User: How can a small helical binder grip a beta sheet where hydrophobic side chains lie among polar and acidic ones? The target is the YaeQ protein from Gammaproteobacteria.

Target: MALQATPYKIVLDISDTDRGCYEQVKFTIARHPSETELRLVSRIIAFGLFYHERLEFGRGLSETEEPALWQKALHGDIEHWIDVGQPDLDRITKGSRKGDKYSLLVYGSARVWLEKMLPLTTNLSNVSILQLPIEPLDELVKAVARNSHWGFMVTDGVIYISHGNEQTVIELERLQR

Starting minibinder: NEEEKRRLREEIKRQIKELQARAKDPQIIKILNKMAKHVDKFRTASILKHHLMVLEILRKQIEALERAAQ

The two are predicted to dock like this:
């Protein structure tokens, strides 16, 4: 009866020299049929970039009160609320109030959204905003499969992703610190 | 296995030193220096192989800059 989410089994070989994180992590990420592959890939990138042993995916598009990812303290407080895409101000504000930190990975054509939103978020001191480039994300959309094993090196705001015999380079743009 | 990982680390270190001697772009130099500092922390053969692939990207960037400077 209900539409079924498709499980993707992902292995990331994380080497983040900015945070000192050197982990091979394995996880399953579910893609709801209404979710674009672009959003799926953006969530995978967020998982690698913000990796922590307590990092979890939210329940996705079927649970709008949850972020794309979050890191909770052992006692339940939300240490990091992580979203992807181009959310409205209400969603950003709610997440920034619930989490100790709020991070947003913007994907897609965002010029108009950014012009509207950055002036409105600048006073939210716990909100960080990063932009993902369009063409490298399109490469990863073509590469992602139900079983994917990616190398994932992060240094100086650049992500080097290897997938099979191919490589994709993501230069992050920090829009709000 | 441990022998494969040791060979991969040695190759990574060798390539880093070669590229450090050639690179002039500050960002490439910074990346190479960070890789050199952390190479002994890479624990799996797959992470080590990924770094060899990153070094190939950096090598091509250095070679392109060398051609542009001629």
């Amino acid at each position: 009866m209900a539409l079924q989410a498709t499980p993707y089994k992902i292995v990331l070989d994380i080497s983040d020299t900015d945070r000192g994180c050197y982990e091979q992590v394995k996880f399953t990420i579910a893609r709801h049929p209404s979710e674009t592959e672009l959003r799926l890939v953006s969530r995978i990138i967020a998982f690698g970039l913000f990796y922590h042993e307590r990092l979890e995916f939210g329940r996705g598009l079927s649970e709008t009160e949850e972020p794309a990812l979050w890191q909770k303290a052992l006692h339940g407080d939300i240490e990091h609320w992580i979203d992807v895409g181009q959310p409205d101000l209400d969603r950003i504000t709610k997440g920034s109030r619930k989490g100790d930190k709020y991070s947003l990975l913007v994907y897609g054509s965002a010029r108009v959204w950014l012009e509207k939103m950055l002036p409105l978020t600048t006073n939210l001191s716990n909100v960080s905003i990063l932009q993902l480039p369009i063409e490298p994300l399109d490469e990863l959309v073509k590469a992602v499969a139900r079983n994917s094993h990616w190398g994932f090196m992060v240094t100086d705001g650049v992500i080097y992703i290897s997938h099979g015999n191919e490589q994709t380079v993501i230069e992050l743009e920090r829009l709000q610190r | 296995n441990e022998e494969e990982k040791r060979r991969l680390r040695e190759e990574i270190k060798r390539q880093i030193k070669e590229l450090q001697a050639r690179a002039k772009d500050p960002q490439i130099i910074k990346i190479l220096n960070k890789m050199a500092k952390h190479v002994d922390k890479f624990r799996t053969a797959s992470i080590l192989k990924h770094h060899l692939m990153v070094l190939e990207i950096l090598r091509k960037q250095i070679e392109a800059l060398e051609r542009a400077a001629q």

Model: It has to cover the nonpolar surface while leaving polar groups with a partner or access to water. None of these binders has been made or assayed, so every structure and outcome here is computed.

User: The binder's His38, on helix 2, touches target Thr17 and hydrogen-bonds to Tyr22, which binder loop residue Phe42 also meets. What does His38Met + Phe42Trp do?

Model: Predicted affinity falls sharply, and the start remains the running best. No reliable bound arrangement emerges, and neither mutation can be blamed separately.

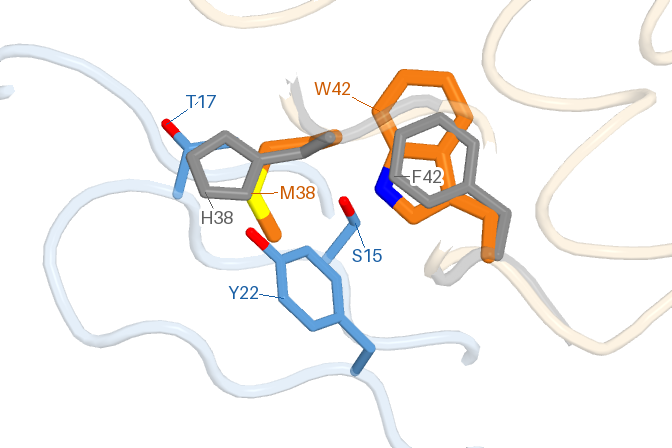
His38Met + Phe42Trp is overlaid on the starting pose near Ser15, Thr17 and Tyr22, with old side chains gray, new ones orange and target residues blue. Throughout, dashed lines are the polar contacts of just the one model drawn; the discussion ignores those that don't recur across predictions.

User: Gln27, on helix 2, grazes target Val158. How does Gln27Tyr fare?

Model: It ranks far lower and is dropped. The ring may be too bulky here, but without a dependable pose that is a guess.

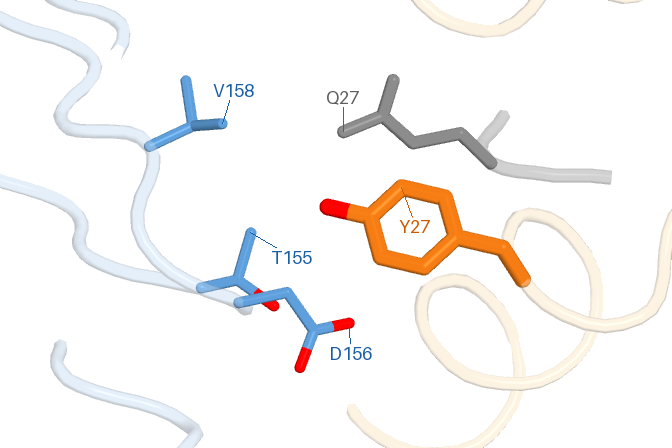
Gln27Tyr is shown beside target Thr155, Asp156 and Val158.

User: On helix 3, Ile47 rests against target Asp13. What about Ile47Ala?

Model: Predicted binding is improved, making this the running best. Alanine only brushes target Asp13 and Ser15, while binder Phe42 gains contact with Ser15. Hydrogen bonds from binder Ser46 to target Gln24 and binder His51 to Ser15 disappear. Removing hydrophobic bulk beside a carboxylate may outweigh those losses.

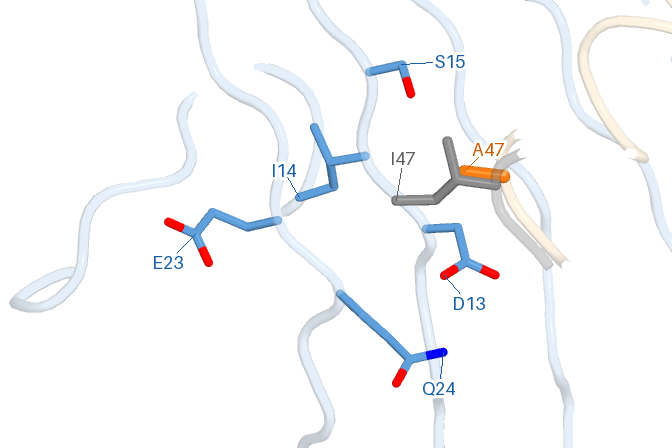
Ile47Ala appears with target Asp13, Ser15 and Gln24.

User: Lys41, in the binder's loop, leans on target Tyr22. Does reversing its charge with Lys41Glu matter?

Model: Predicted binding is essentially unchanged, so lysine stays. Glutamate also touches Tyr22, suggesting that this contact depends little on charge.

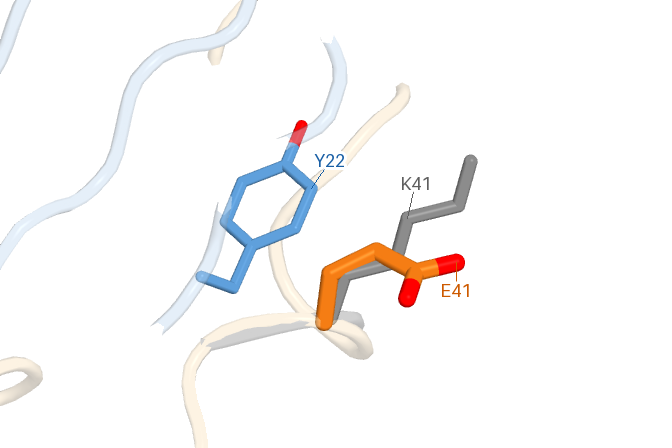
Lys41Glu sits next to target Tyr22.

User: And Leu58Ala, where the helix 3 leucine just reaches target Tyr160?

Model: It is predicted to destabilize the complex greatly and is set aside. Alanine makes no consistent target contact. Losing so faint a touch hardly explains the drop; leucine may instead support the binder's own helix packing.

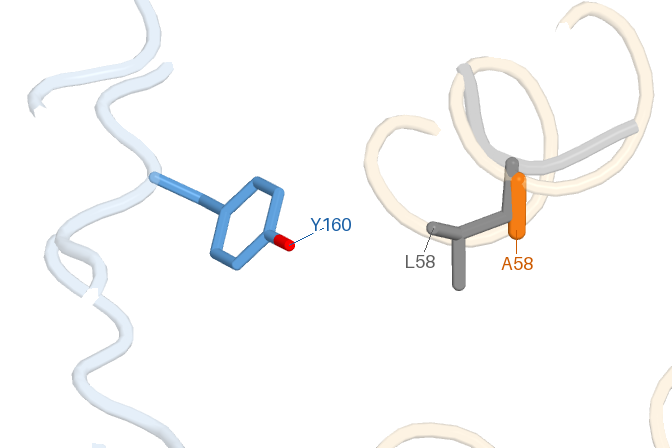
Leu58Ala is drawn with target Tyr160.

User: Lys30, on helix 2, lies against target Asp156 in a salt bridge. What happens with Lys30Arg?

Model: Predicted affinity rises substantially, and this variant becomes the running best. Arginine keeps the contact and salt bridge, and binder Ile31 now reaches Asp156 too. Its broad guanidinium group may seat the helix better against this target loop in the present design.

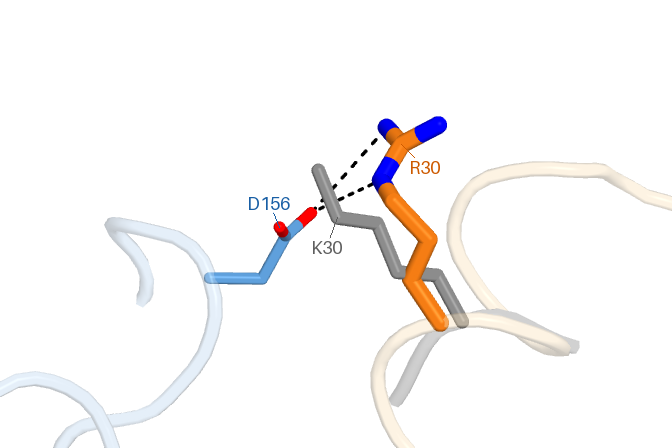
Lys30Arg faces target Asp156.

User: What if Arg30Thr replaces that arginine and its pairing with Asp156?

Model: The variant ranks much lower, so arginine remains. Threonine still touches Asp156, but the salt bridge goes, along with that aspartate's hydrogen bond to binder Gln27 and contact with Ile31. The cost may reflect this wider loosening more than charge alone.

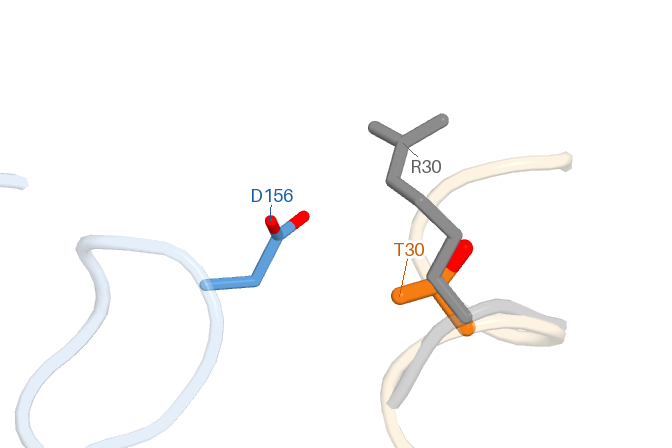
Arg30Thr is pictured with target Asp156.

User: One helical turn along, Lys34 forms salt bridges with target Asp18 and Asp156. How does Lys34Tyr compare?

Model: Predicted binding is greatly reduced, and lysine is retained. Tyrosine meets target Thr17, but the bridges vanish and binder Ile31 leaves Asp156. A neutral ring probably cannot replace a positive charge between acidic loops.

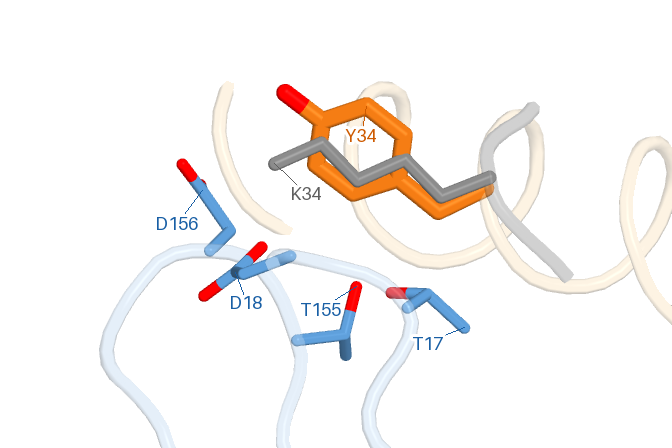
Lys34Tyr appears among target Thr17, Asp18, Thr155 and Asp156.

User: Met53, on helix 3, contacts target Ser162, Asn165 and Gln167, and its backbone hydrogen-bonds to Gln167. What does Met53Gln give?

Model: It ranks about level, so methionine stays. Glutamine hydrogen-bonds to Ser162 and touches Gln167, while binder Arg43 loses a salt bridge to target Glu23. Gains and losses may balance at this polar edge.

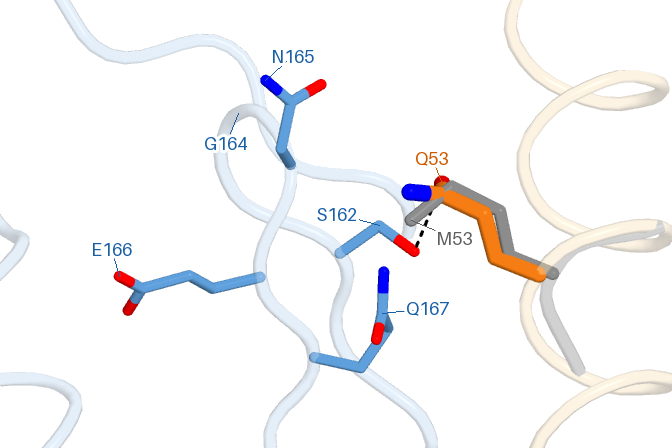
Met53Gln is shown near target Ser162, Asn165 and Gln167.

User: Its neighbor Val54 nestles against target Met153 and Tyr160. What about Val54Tyr?

Model: This mutation is predicted to weaken binding severely and is not kept. Tyrosine retains those partners and hydrogen-bonds to Tyr160, while binder His50 gains contact with Met153 and a hydrogen bond to the target's Gly151 backbone. However, binder Gln27, Arg30 and Ile31 each lose an interaction with Asp156. The larger ring may lever helix 2 away.

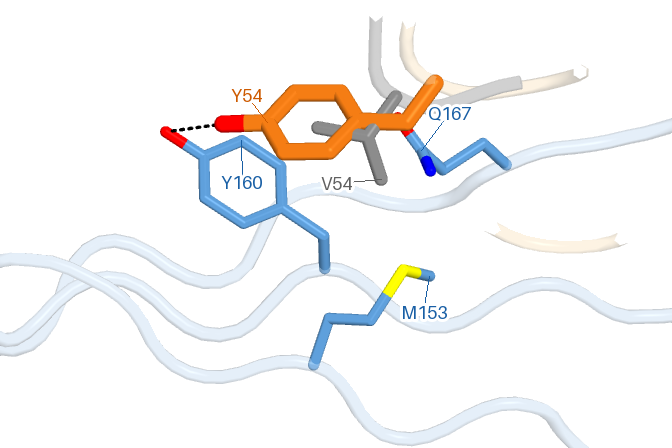
Val54Tyr is drawn beside target Met153, Tyr160 and Gln167.

User: Binder His38 still touches target Thr17 and Tyr22, hydrogen-bonding to the latter. What follows from His38Gly?

Model: Predicted affinity rises, giving a new running best. Glycine merely skims Tyr22, so the contacts do not explain the gain, and glycine usually costs helix stability. Perhaps a large side chain crowds this spot.

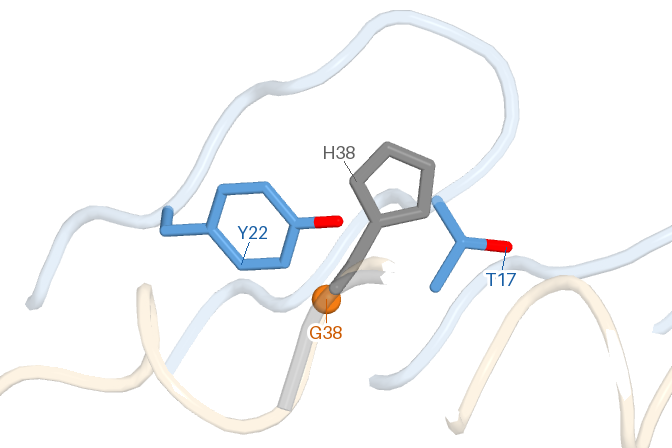
His38Gly appears opposite target Thr17 and Tyr22.

User: Binder Phe42 now contacts target Ser15, Tyr22 and Met153, while Ser46 on helix 3 hydrogen-bonds to target Asp13. How does Phe42Pro + Ser46Phe do?

Model: The pair is predicted to stabilize the complex and is carried forward. Proline touches only Tyr22, and Phe46 lies against target Asp13, His149 and Trp150. Binder His50 trades its Ile161 contact for Phe152 and Met153, and its hydrogen bond to Ser162 for one to Gln167. Binder Ala47 leaves Asp13. Proline may stiffen the loop, or phenylalanine may add useful coverage; this variant cannot separate them.

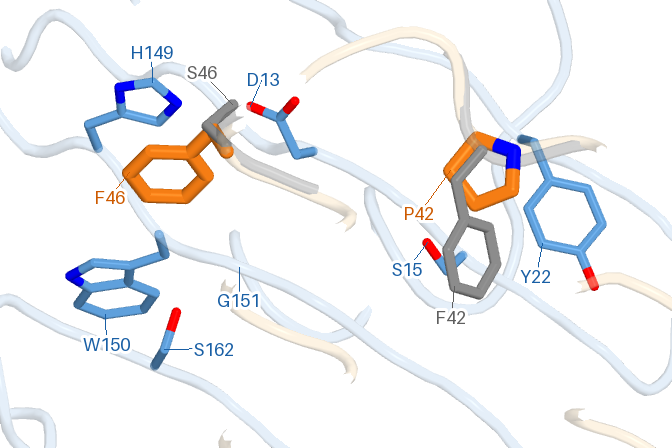
Phe42Pro + Ser46Phe is shown with target Asp13, Tyr22, His149 and Trp150.

User: In this design, Arg30 still forms its salt bridge with target Asp156. What does Arg30Val do?

Model: Predicted affinity holds roughly steady, and the running best keeps arginine. Valine touches Asp156 without a salt bridge, and binder Ile31 loses its contact there. The bridge therefore seems dispensable in this setting. Unlike threonine, valine spares the Gln27 hydrogen bond, which might matter, but the binder has also changed elsewhere.

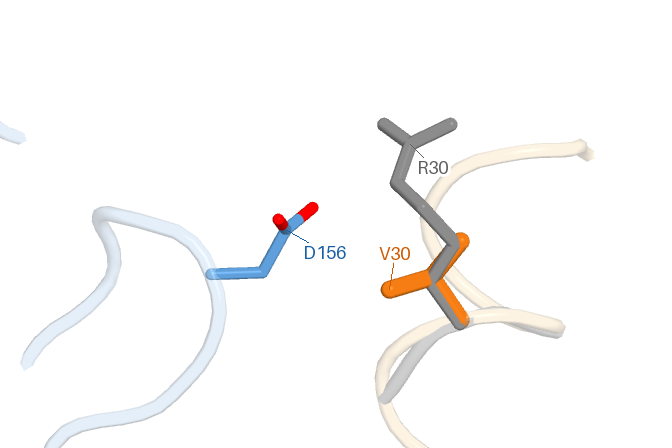
Arg30Val lies beside target Asp156.

User: Ile57, on helix 3, sits against target Tyr160 and Gln167. And Ile57Met?

Model: There is no clear change in predicted binding, so isoleucine stays. Methionine keeps those contacts and extends to target Val169, a gain perhaps offset by its flexibility.

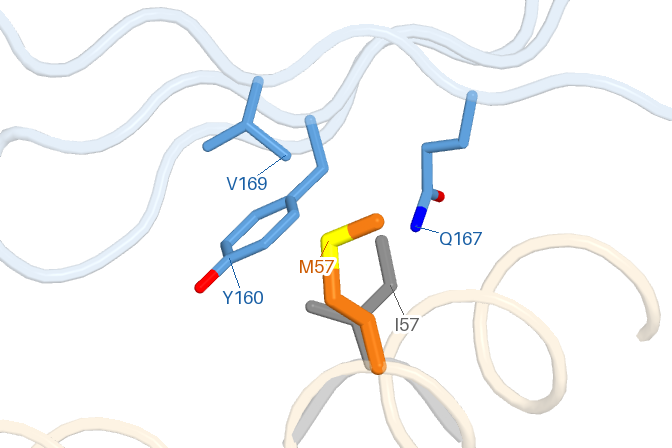
Ile57Met is pictured with target Tyr160, Gln167 and Val169.

User: Binder Phe46 covers target Asp13, His149 and Trp150. What happens on reverting it with Phe46Ser?

Model: The variant ranks about the same, and phenylalanine remains. Serine recovers its hydrogen bond to Asp13 and binder Ala47 touches that residue again, while His50 loses its bond to Gln167. This suggests that Phe42Pro supplies most of the pair's benefit.

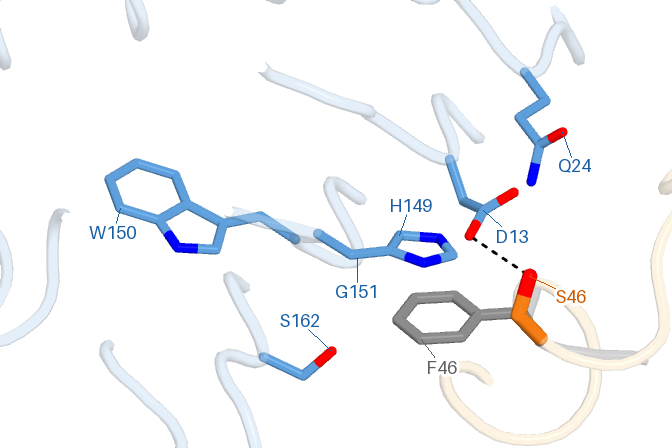
Phe46Ser appears near target Asp13, Gln24, His149 and Trp150.

User: In the binder's loop, Thr44 hydrogen-bonds to target Asp13 and touches Gln24. How about Thr44Asn?

Model: Predicted binding is about unchanged, leaving threonine in place. Asparagine preserves the hydrogen bond but loses the Gln24 contact, which apparently contributes little.

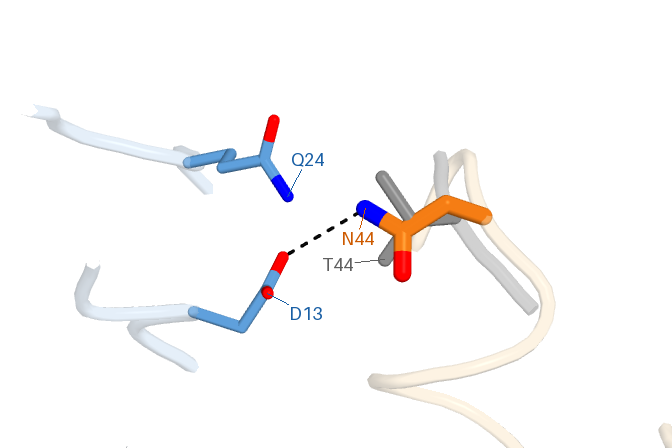
Thr44Asn is drawn with target Asp13 and Gln24.

User: Binder Lys34 touches target Thr17 and bridges Asp18 and Asp156. Binder His50 lies across target Gly151, Phe152, Met153, Tyr160 and Ser162, hydrogen-bonding to Gln167 and the Tyr160 backbone. What does Lys34Arg + His50Arg do?

Model: Predicted affinity falls, so neither mutation is adopted. Arg34 keeps lysine's interactions and also presses against Asp156, whereas Arg50 contacts only Ser162, with a hydrogen bond. Losing histidine's compact fit on the sheet is the likelier cause, though neither mutation is examined alone.

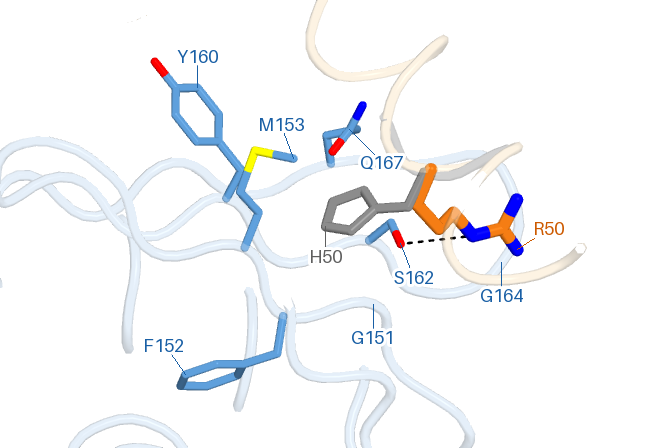
His50Arg is shown among target Gly151, Met153, Tyr160, Ser162 and Gln167.

User: Which design is best overall?

Model: The one carrying Lys30Arg + His38Gly + Phe42Pro + Ser46Phe + Ile47Ala. It ranks far higher than the start, with a confidently predicted interface.

Final sequence: NEEEKRRLREEIKRQIKELQARAKDPQIIRILNKMAKGVDKPRTAFALKHHLMVLEILRKQIEALERAAQ

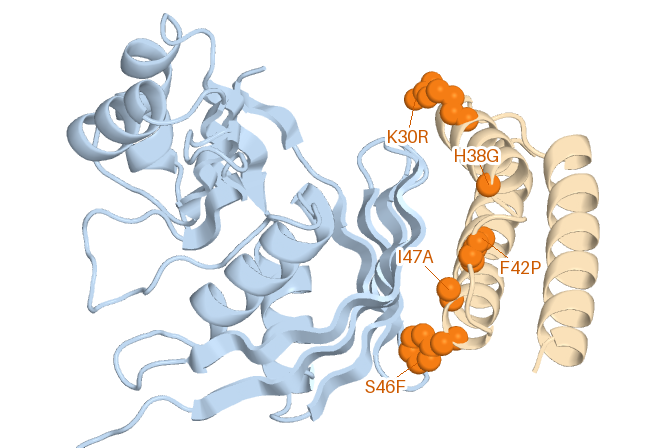
The whole complex shows the target in pale blue and the binder in pale orange, with side chains that differ from the start as orange spheres.

User: What does this target want from a binder?

Model: Against the target's sheet around Met153 and Tyr160, the predictions favor a compact, hydrogen-bonding histidine at binder position 50, a small hydrophobic residue at 54 and a nonpolar chain at 57, with leucine nearby at 58. At the acidic loops, they favor a positive charge at 34 between target Asp18 and Asp156, and glutamine at 27 to hydrogen-bond with Asp156. Arginine suits position 30, although valine does about as well in the final setting.

They also favor little bulk at 38 and 47, and probably proline at 42. Positions 41, 44, 46 and 53 tolerate the alternatives examined. The changes to avoid for predicted binding are tyrosine at 27, 34 or 54, threonine at 30, alanine at 58, and the pairs His38Met + Phe42Trp and Lys34Arg + His50Arg.